# A nanobody at the strands and loops of PqqD

A proline sits in a short turn between two strands of PqqD, presenting a small nonpolar ring right beside a charged glutamate. Around that turn lies a mixed surface of arginines, histidines and hydrophobic side chains. This was the site of a nanobody designed against PqqD, the pyrroloquinoline quinone biosynthesis peptide chaperone, here from Hyphomicrobiales. Every structure and outcome below was computed with a structural model, and none was verified by experiment.

The target: MGDARCADAGLWRSGAHPARRIPSGGQKVSTPRTRAIVSQDARPTLPHHIRIQFDPVRQAWAVLSPERVFWPNDVSLDILRLCDGRSTVAAITDRLAAEYDADAKDVAADVHDFLQEWTDKLLVKL

The starting nanobody: QVQLQESGGGLVQPGGSLRLSCAASGTLIGVLLLGWYRQAPGKERELVASIYTDGGTLYAESVEGRFTISRDNVKNTLYLQMNSLKPEDTAMYYCRDADDGSWGQGTQVTVSS

Predicted structure:
């Protein structure tokens, strides 16, 4: 049972649907990227080329990027489903803390770490 | 794990067309994401096109509008239709299961006048 939280991101555009190419280290070979840092007022969103899809064969939810398939856990999926470009990181944290009846500080750390990892891989846009 | 075998490459003039095939050793039904990749001499391997199990597709900007990826789950074959070929499309082409598939030998496409 693999942990799909650590994932590489490719630079892609949708062929069937117009899509913007997202820069990554490989395709930007000559230009260092400034790291986008997750802040409480950021409004994270999933790029449209990232898809959350149920796989009936494996009975699990997959996150599909152009180059790779990821199998996140339920908490990661809940975070990703709240990345709608309208909710702040603070609001996502508060909602998940309430839904899980969990300590808001613990939830905030988990949300921040998850979003930072996925932003660093260009799977989430801040 | 499904094994994939590429074919259909060759020499073609600029503006020409080729169709690449990728035959699977078994069913493609459980394969969520298939892709065509290419590697030109002296360059890193790059994704050319992807197709999801629900039929959605994604293309590299350099090939959009010229290449079409498709899959046939009855024949268990992935295709890449390449039209309006350019010299910069010259590369070894590979198909791959994006969920931890291995790389095959590839099929060479050479576009030159």
């Amino acid at each position: 049972m693999g942990d799909a939280r650590c994932a590489d991101a490719g630079l892609w555009r949708s062929g069937a649907h117009p899509a913007r190419r997202i820069p990554s280290g490989g395709q930007k070979v000559s230009t260092p990227r400034t790291r986008a840092i997750v802040s409480q007022d950021a409004r994270p969103t999933l790029p449209h080329h990232i898809r959350i899809q149920f796989d009936p064969v494996r009975q699990a939810w997959a996150v599909l990027s152009p180059e790779r398939v990821f199998w996140p856990n339920d908490v990661s999926l809940d975070i990703l489903r709240l990345c709608d470009g309208r909710s702040t990181v603070a609001a996502i944290t508060d909602r998940l803390a309430a839904e899980y009846d969990a300590d808001a500080k613990d939830v905030a750390a988990d949300v921040h770490d998850f979003l930072q990892e996925w932003t660093d891989k260009l799977l989430v846009k801040l | 794990q499904v094994q994939l075998q590429e074919s259909g490459g060759g020499l073609v003039q600029p503006g020409g067309s080729l169709r690449l095939s990728c035959a699977a050793s078994g069913t493609l039904i459980g394969v969520l994401l298939l892709g065509w990749y290419r590697q030109a001499p002296g360059k890193e391997r790059e994704l050319v096109a992807s197709i999801y199990t629900d039929g959605g597709t994604l293309y590299a900007e350099s090939v959009e509008g010229r290449f079409t990826i498709s899959r046939d789950n009855v024949k268990n074959t992935l295709y890449l239709q390449m039209n309006s070929l350019k010299p910069e499309d010259t590369a070894m082409y590979y198909c791959r299961d994006a969920d931890d598939g291995s790389w095959g030998q590839g099929t060479q496409v050479t576009v030159s006048s």

Residues are numbered sequentially along each chain, without an antibody numbering scheme. Each variant was built on the running best and compared with it.

## CDR2 and the strands beside the turn

The first variant was D54A. In the binder's CDR2, D54 formed a salt bridge with the target's R51. Following D54A, the complex showed impaired predicted binding, and the model could not place the binder reliably. Alanine has no charge to offer an arginine, so the lost ion pair was the likely cause.

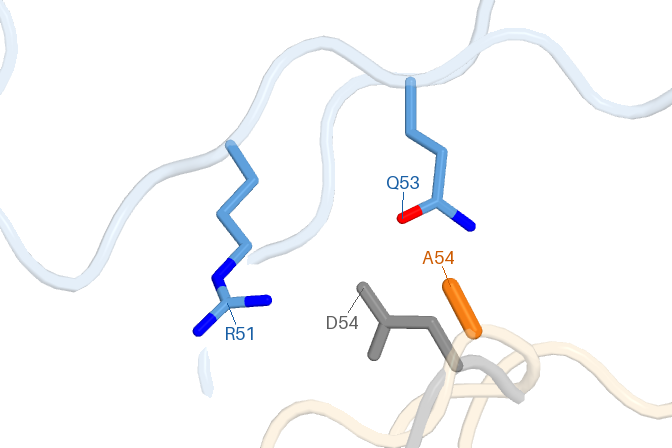
D54A beside the target's R51 and Q53, with the old side chain in gray, the new one in orange and target residues in blue. Dashes in these pictures mark polar contacts in a single prediction; the text counts only contacts that most of the models share.

Next came T53S/L58V/A98R. In CDR2, T53 grazed the target's Q53 and L58 rested on P66, the proline of the turn. In CDR3, A98 brushed the target's E67, R68 and V69. In this binder, the trio reduced predicted binding and left the pose uncertain. An arginine near the target's R68 may have been repelled, but three simultaneous changes could not be told apart.

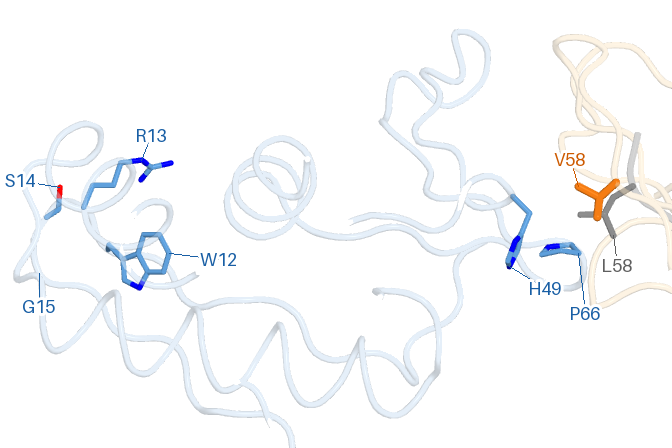
L58V, with target residues including H49 and P66.

L33G removed a CDR1 side chain that lay against the target's R68 and V69. Given this mutation, the binder was expected to bind far worse, and no dependable pose emerged. Glycine probably left a gap over the strand, and it may also have loosened the binder's backbone.

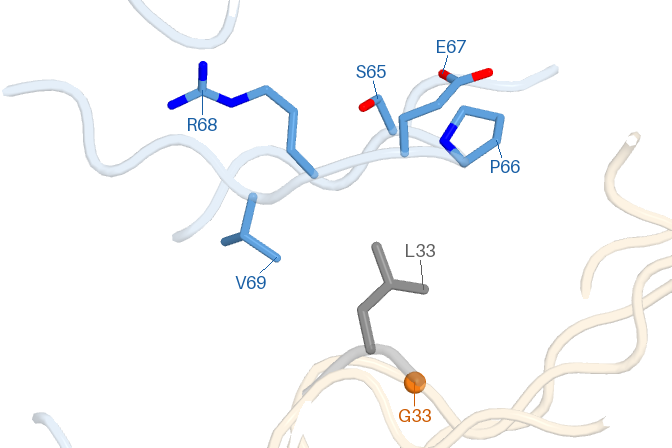
L33G beside the target's stretch from S65 to V69.

L32I/G56N/D99S involved all three CDRs. The binder's L32 nestled against the target's D55, L64 and W71, while G56 just reached R51. D99 paired with the target's R58 and leaned on V69. The combination hindered predicted binding, with no clear placement. Reshaping a hydrophobic contact and removing a charge could each have cost something, but neither was isolated.

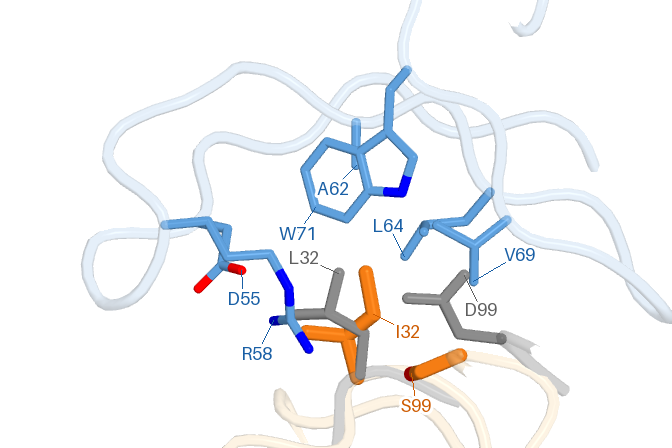
L32I and D99S, overlaid on the earlier pose, near the target's D55, R58, L64, V69 and W71.

S50W replaced a CDR2 serine that hydrogen-bonded to the backbone of the target's P66. For the binder carrying it, the computed association was disfavored relative to the running best, and the pose was unresolved. Serine can approach a backbone closely, whereas tryptophan probably crowded the turn and could not reproduce the bond.

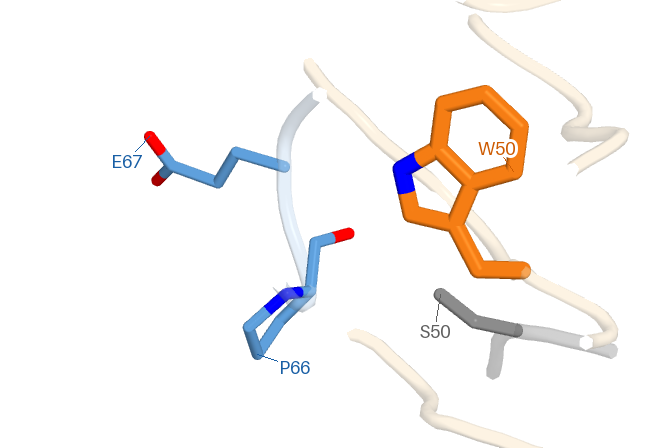
S50W at the target's P66 and E67.

## CDR1 and the surface around L64

G30R/L32N/L33I rewrote much of the CDR1 contact. The backbone of G30 hydrogen-bonded to the target's R58, L32 lay on D55, L64 and W71, and L33 covered R68 and V69. Following these mutations, modelled binding was impaired and the binder found no trustworthy position. Putting one arginine near another and a polar amide on a greasy patch were both plausible liabilities, though the variant did not separate them.

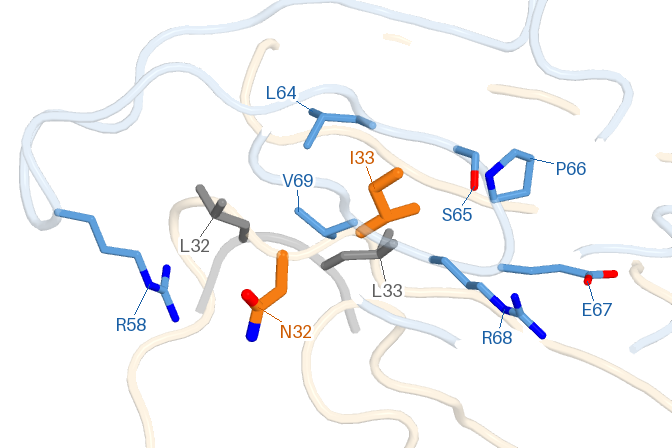
L32N and L33I, with the target's R58 and L64 through V69.

Y52L changed a CDR2 tyrosine that spanned the target's R51 and L64. In this binder, it sharply reduced predicted binding, leaving no credible pose. A flat aromatic ring can lie along an arginine while also touching a leucine. The shorter, branched replacement presumably could not do both, and it lacked tyrosine's hydroxyl.

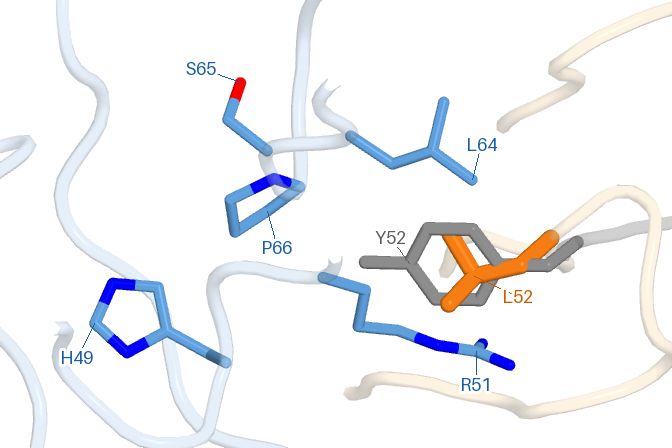
Y52L, overlaid on the earlier pose, among the target's H49, R51, L64, S65 and P66.

## The edges of the site

G56R added a side chain in CDR2, where glycine had made only glancing contact with the target's R51. With it, the binder was predicted to bind far worse, and its placement became uncertain. The likeliest explanation was a positive charge arriving next to the already positive R51.

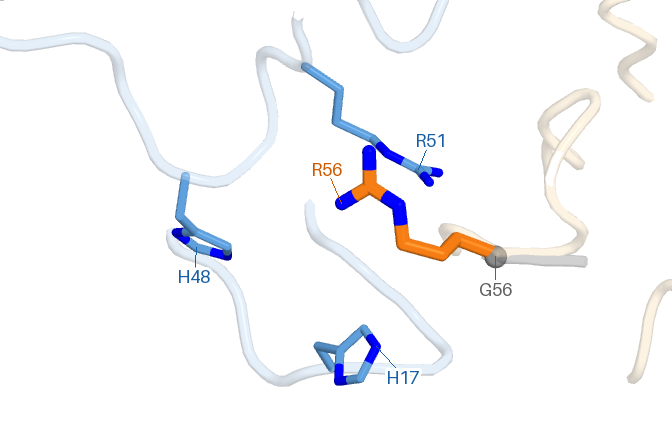
G56R, overlaid on the earlier pose, near the target's H17, H48 and R51.

G101D altered a CDR3 glycine that had no consistent contact with the target. For this binder, the mutation helped predicted binding, and the variant became the running best. The aspartate itself only skimmed the target's M1 and G2. Elsewhere, the binder's L32 reached V69, L33 reached E67, and framework residue Y37 gained a hydrogen bond to E67, while D99 came off V69. The benefit may have been indirect, through a small adjustment of CDR3, since the new residue's own contacts hardly explained it.

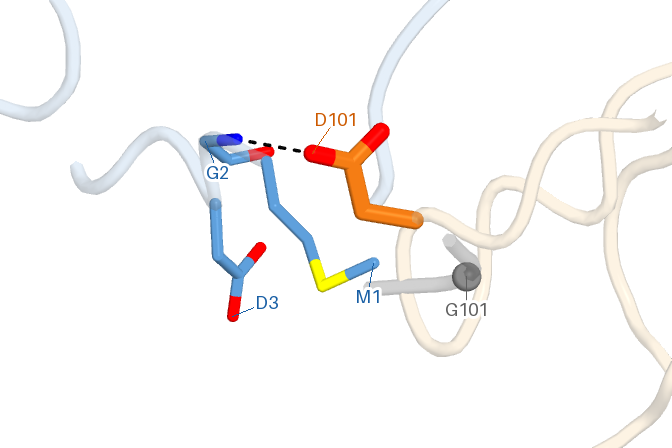
G101D near the target's M1, G2 and D3.

## The polar contacts at R51 and P66

D54E lengthened the binder's aspartate, which in the running best both paired with the target's R51 and hydrogen-bonded to Q53. For the binder carrying D54E, predicted association was less favorable, and the model settled on no firm pose. The charge was preserved, which suggested that reach mattered too: one extra methylene could carry the carboxylate past its partners.

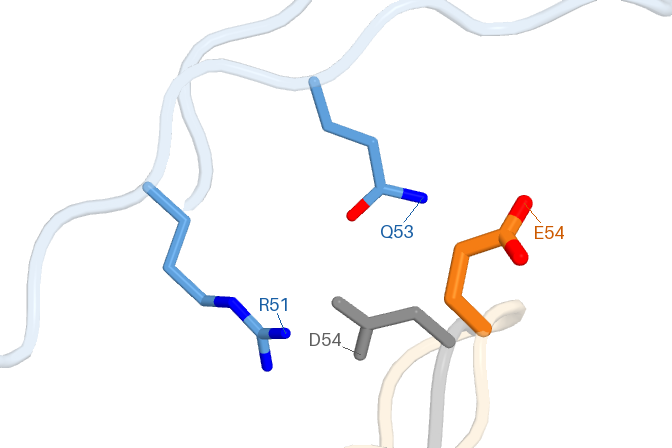
D54E beside the target's R51 and Q53.

S50L returned to the binder's serine and its hydrogen bond to the backbone of the target's P66. Following S50L, the complex showed severely impaired computed binding and no well-defined arrangement. Leucine, like tryptophan, is bulkier than serine and lacks its hydroxyl. Together, the two variants pointed to a tight spot suited to a small hydrogen-bond donor.

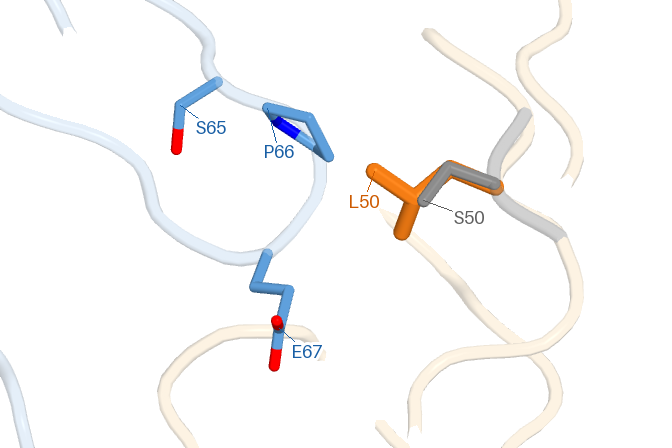
S50L, overlaid on the earlier pose, at the target's S65, P66 and E67.

D54N swapped the acid facing the target's R51 and Q53 for an amide of nearly the same shape. In this binder, it greatly reduced predicted binding, and the pose could not be pinned down. Asparagine can still hydrogen-bond but cannot form a salt bridge. Taken with alanine and glutamate, this implied that the position needed both a negative charge and aspartate's length.

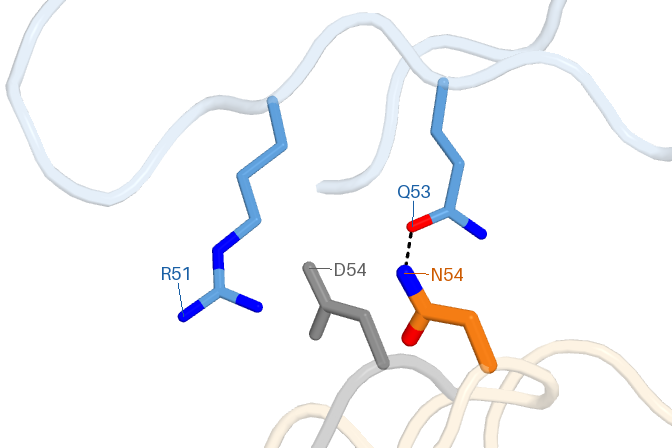
D54N beside the target's R51 and Q53.

## Packing around the turn

L58V now appeared alone, shortening a binder leucine that touched the target's H49 and P66. Given this mutation, the binder was expected to bind better, and it was carried forward with G101D. Valine kept the P66 contact and let go of H49. Meanwhile, the binder's Y52 gained a hydrogen bond to the H49 backbone and settled against P66, so the smaller neighbor may have made room for it. L58V had also been part of an earlier losing trio, a reminder that a combination says little about each member.

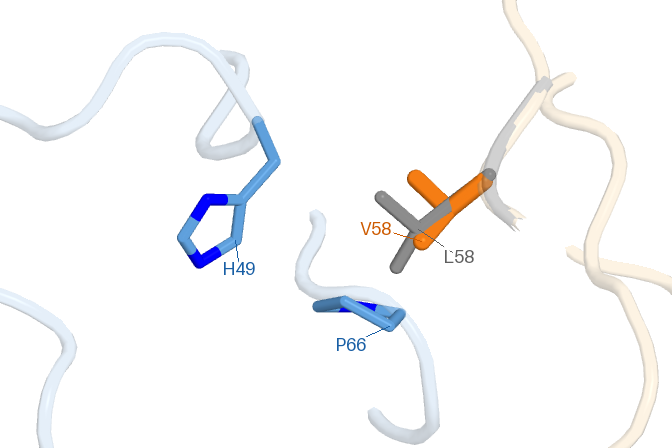
L58V at the target's H49 and P66, with the two designs superimposed.

L33V trimmed the CDR1 leucine, which by then stretched across the target's P66, E67, R68 and V69. For this binder, the change helped modelled binding and joined the running best. Valine sat on the target's L64 and V69, and the binder's D99 regained V69 and hydrogen-bonded to W71. Two contacts dropped away: framework L47 with the target's P66, and the binder's D54 with Q53. Set against the glycine result, this suggested that position 33 needed a hydrophobic side chain, with a compact one fitting the two nonpolar partners more neatly.

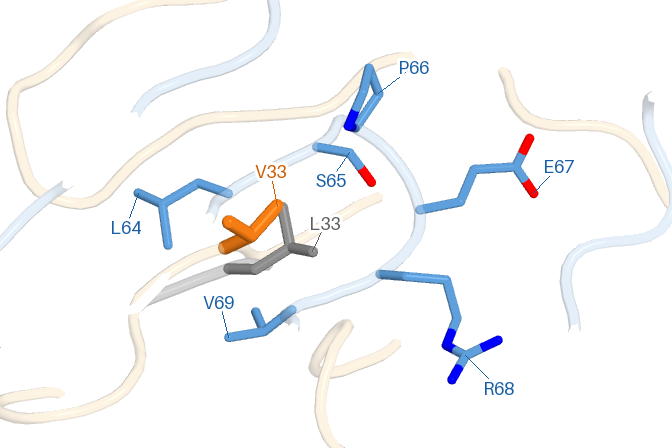
L33V beside the target's stretch from L64 to V69.

## CDR2 and CDR3 on either side of the turn

In T53S/G56M/D99T, the first two positions had only grazed the target's Q53 and R51, respectively, while D99 touched V69 and hydrogen-bonded to W71. For the binder carrying all three, predicted association was favored over the running best, which it replaced. S53 hydrogen-bonded to the target's Q53, M56 lay against H48 and H49, and T99 made only faint contact with R58, V69 and W71. The new CDR2 contacts may have outweighed the loss in CDR3, but no single mutation could be credited. Methionine's fit did support the idea that arginine's trouble at position 56 had been charge more than size.

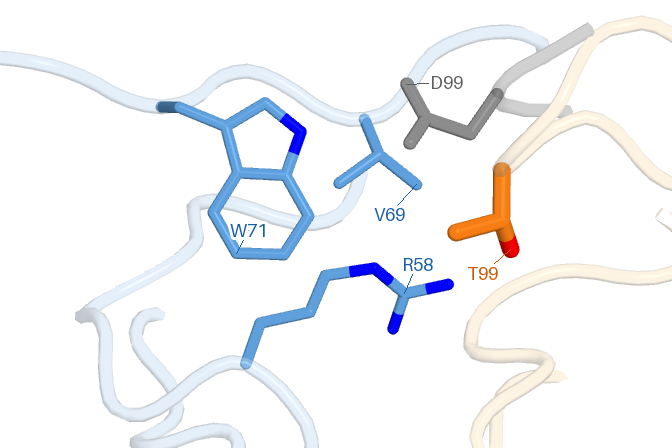
D99T near the target's R58, V69 and W71.

R96P replaced a CDR3 arginine that hydrogen-bonded to the backbone of the target's E67. Following R96P, predicted binding was impaired. Proline made no lasting target contact, and the hydrogen bond from the binder's Y37 to E67 vanished as well. Proline has no donor and restricts the backbone, so it probably both removed one link to the turn and disturbed another.

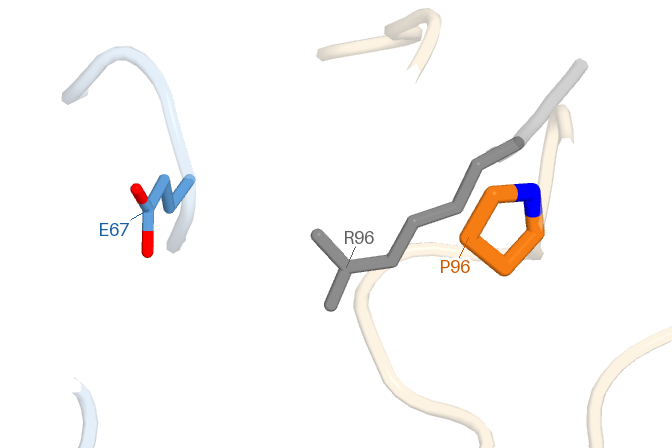
R96P near the target's E67.

## The hydrophobic patch at L64, V69 and W71

L32A/Y52D/T99F changed two well-connected binder residues and a peripheral one. L32 contacted the target's D55, L64, V69 and W71. Y52 hydrogen-bonded to the H49 backbone and lay against R51, L64, S65 and P66, while T99 lightly touched R58, V69 and W71. In this binder, the set drastically reduced predicted binding and yielded no convincing pose. Stripping two side chains off L64 was a likely cause, consistent with Y52L, though the individual shares remained unknown.

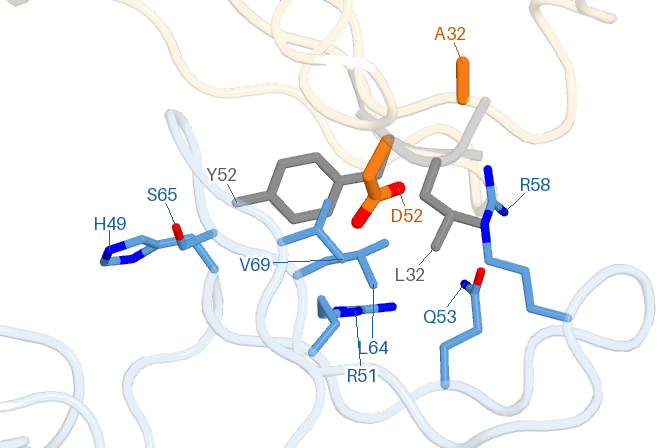
L32A and Y52D, overlaid on the earlier pose, with target residues including H49, R51, L64 and V69.

L32I, this time alone, moved the branch point of the binder leucine resting on the target's D55, L64, V69 and W71. With it, the binder was expected to bind about as well as before, and the running best stayed in place. The pose shifted, however. Isoleucine only brushed L64, and the binder's G30 lost its hydrogen bond to R58. The neighboring V31 moved against the target's Q53 and D55, bonding to D55 through its backbone. Those gains apparently offset the losses.

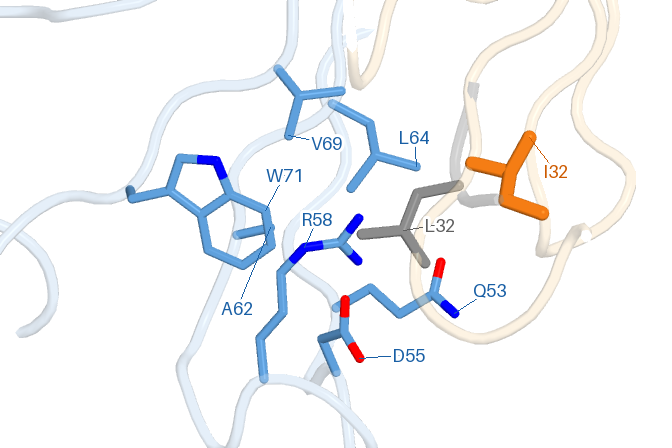
L32I among the target's Q53, D55, R58, L64, V69 and W71.

## What this surface asks of a binder

The best design overall carried L33V/T53S/G56M/L58V/D99T/G101D. It was predicted to bind far better than the starting nanobody, with a confidently modelled interface.

Its sequence: QVQLQESGGGLVQPGGSLRLSCAASGTLIGVLVLGWYRQAPGKERELVASIYSDGMTVYAESVEGRFTISRDNVKNTLYLQMNSLKPEDTAMYYCRDATDDSWGQGTQVTVSS

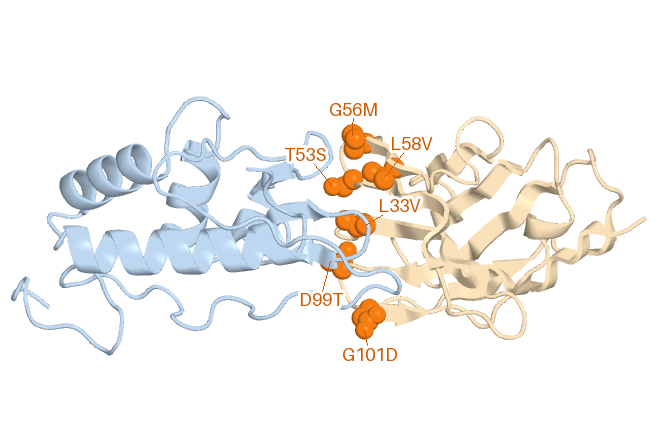
The whole final complex, with the target in pale blue, the binder in pale orange and side chains that differ from the start as orange spheres.

The predictions favored a close fit around the target's P66–E67 turn. That meant a small hydroxyl at binder position 50 for the P66 backbone, a compact valine at 58 against the ring, and Y37 and R96 hydrogen-bonding to E67, with L47 alongside. At the target's R51, they favored aspartate at 54 and the aromatic Y52, which also reached H49, L64 and P66.

On the target's L64, V69 and W71, the model preferred hydrophobic cover from leucine at 32 and valine at 33. Isoleucine at 32 was tolerated, with a shifted pose. At the rim, aspartate at 101 was favored, and serine at 53, methionine at 56 and threonine at 99 were favored as a group. The final model also held the target's R58 through the binder's G30 backbone and a salt bridge from D100, although D100 was never varied.

The predictions argued against bulk at 50, a positive charge at 56, glycine at 33, proline at 96, losing the ring at 52, and neutralizing or lengthening the acid at 54.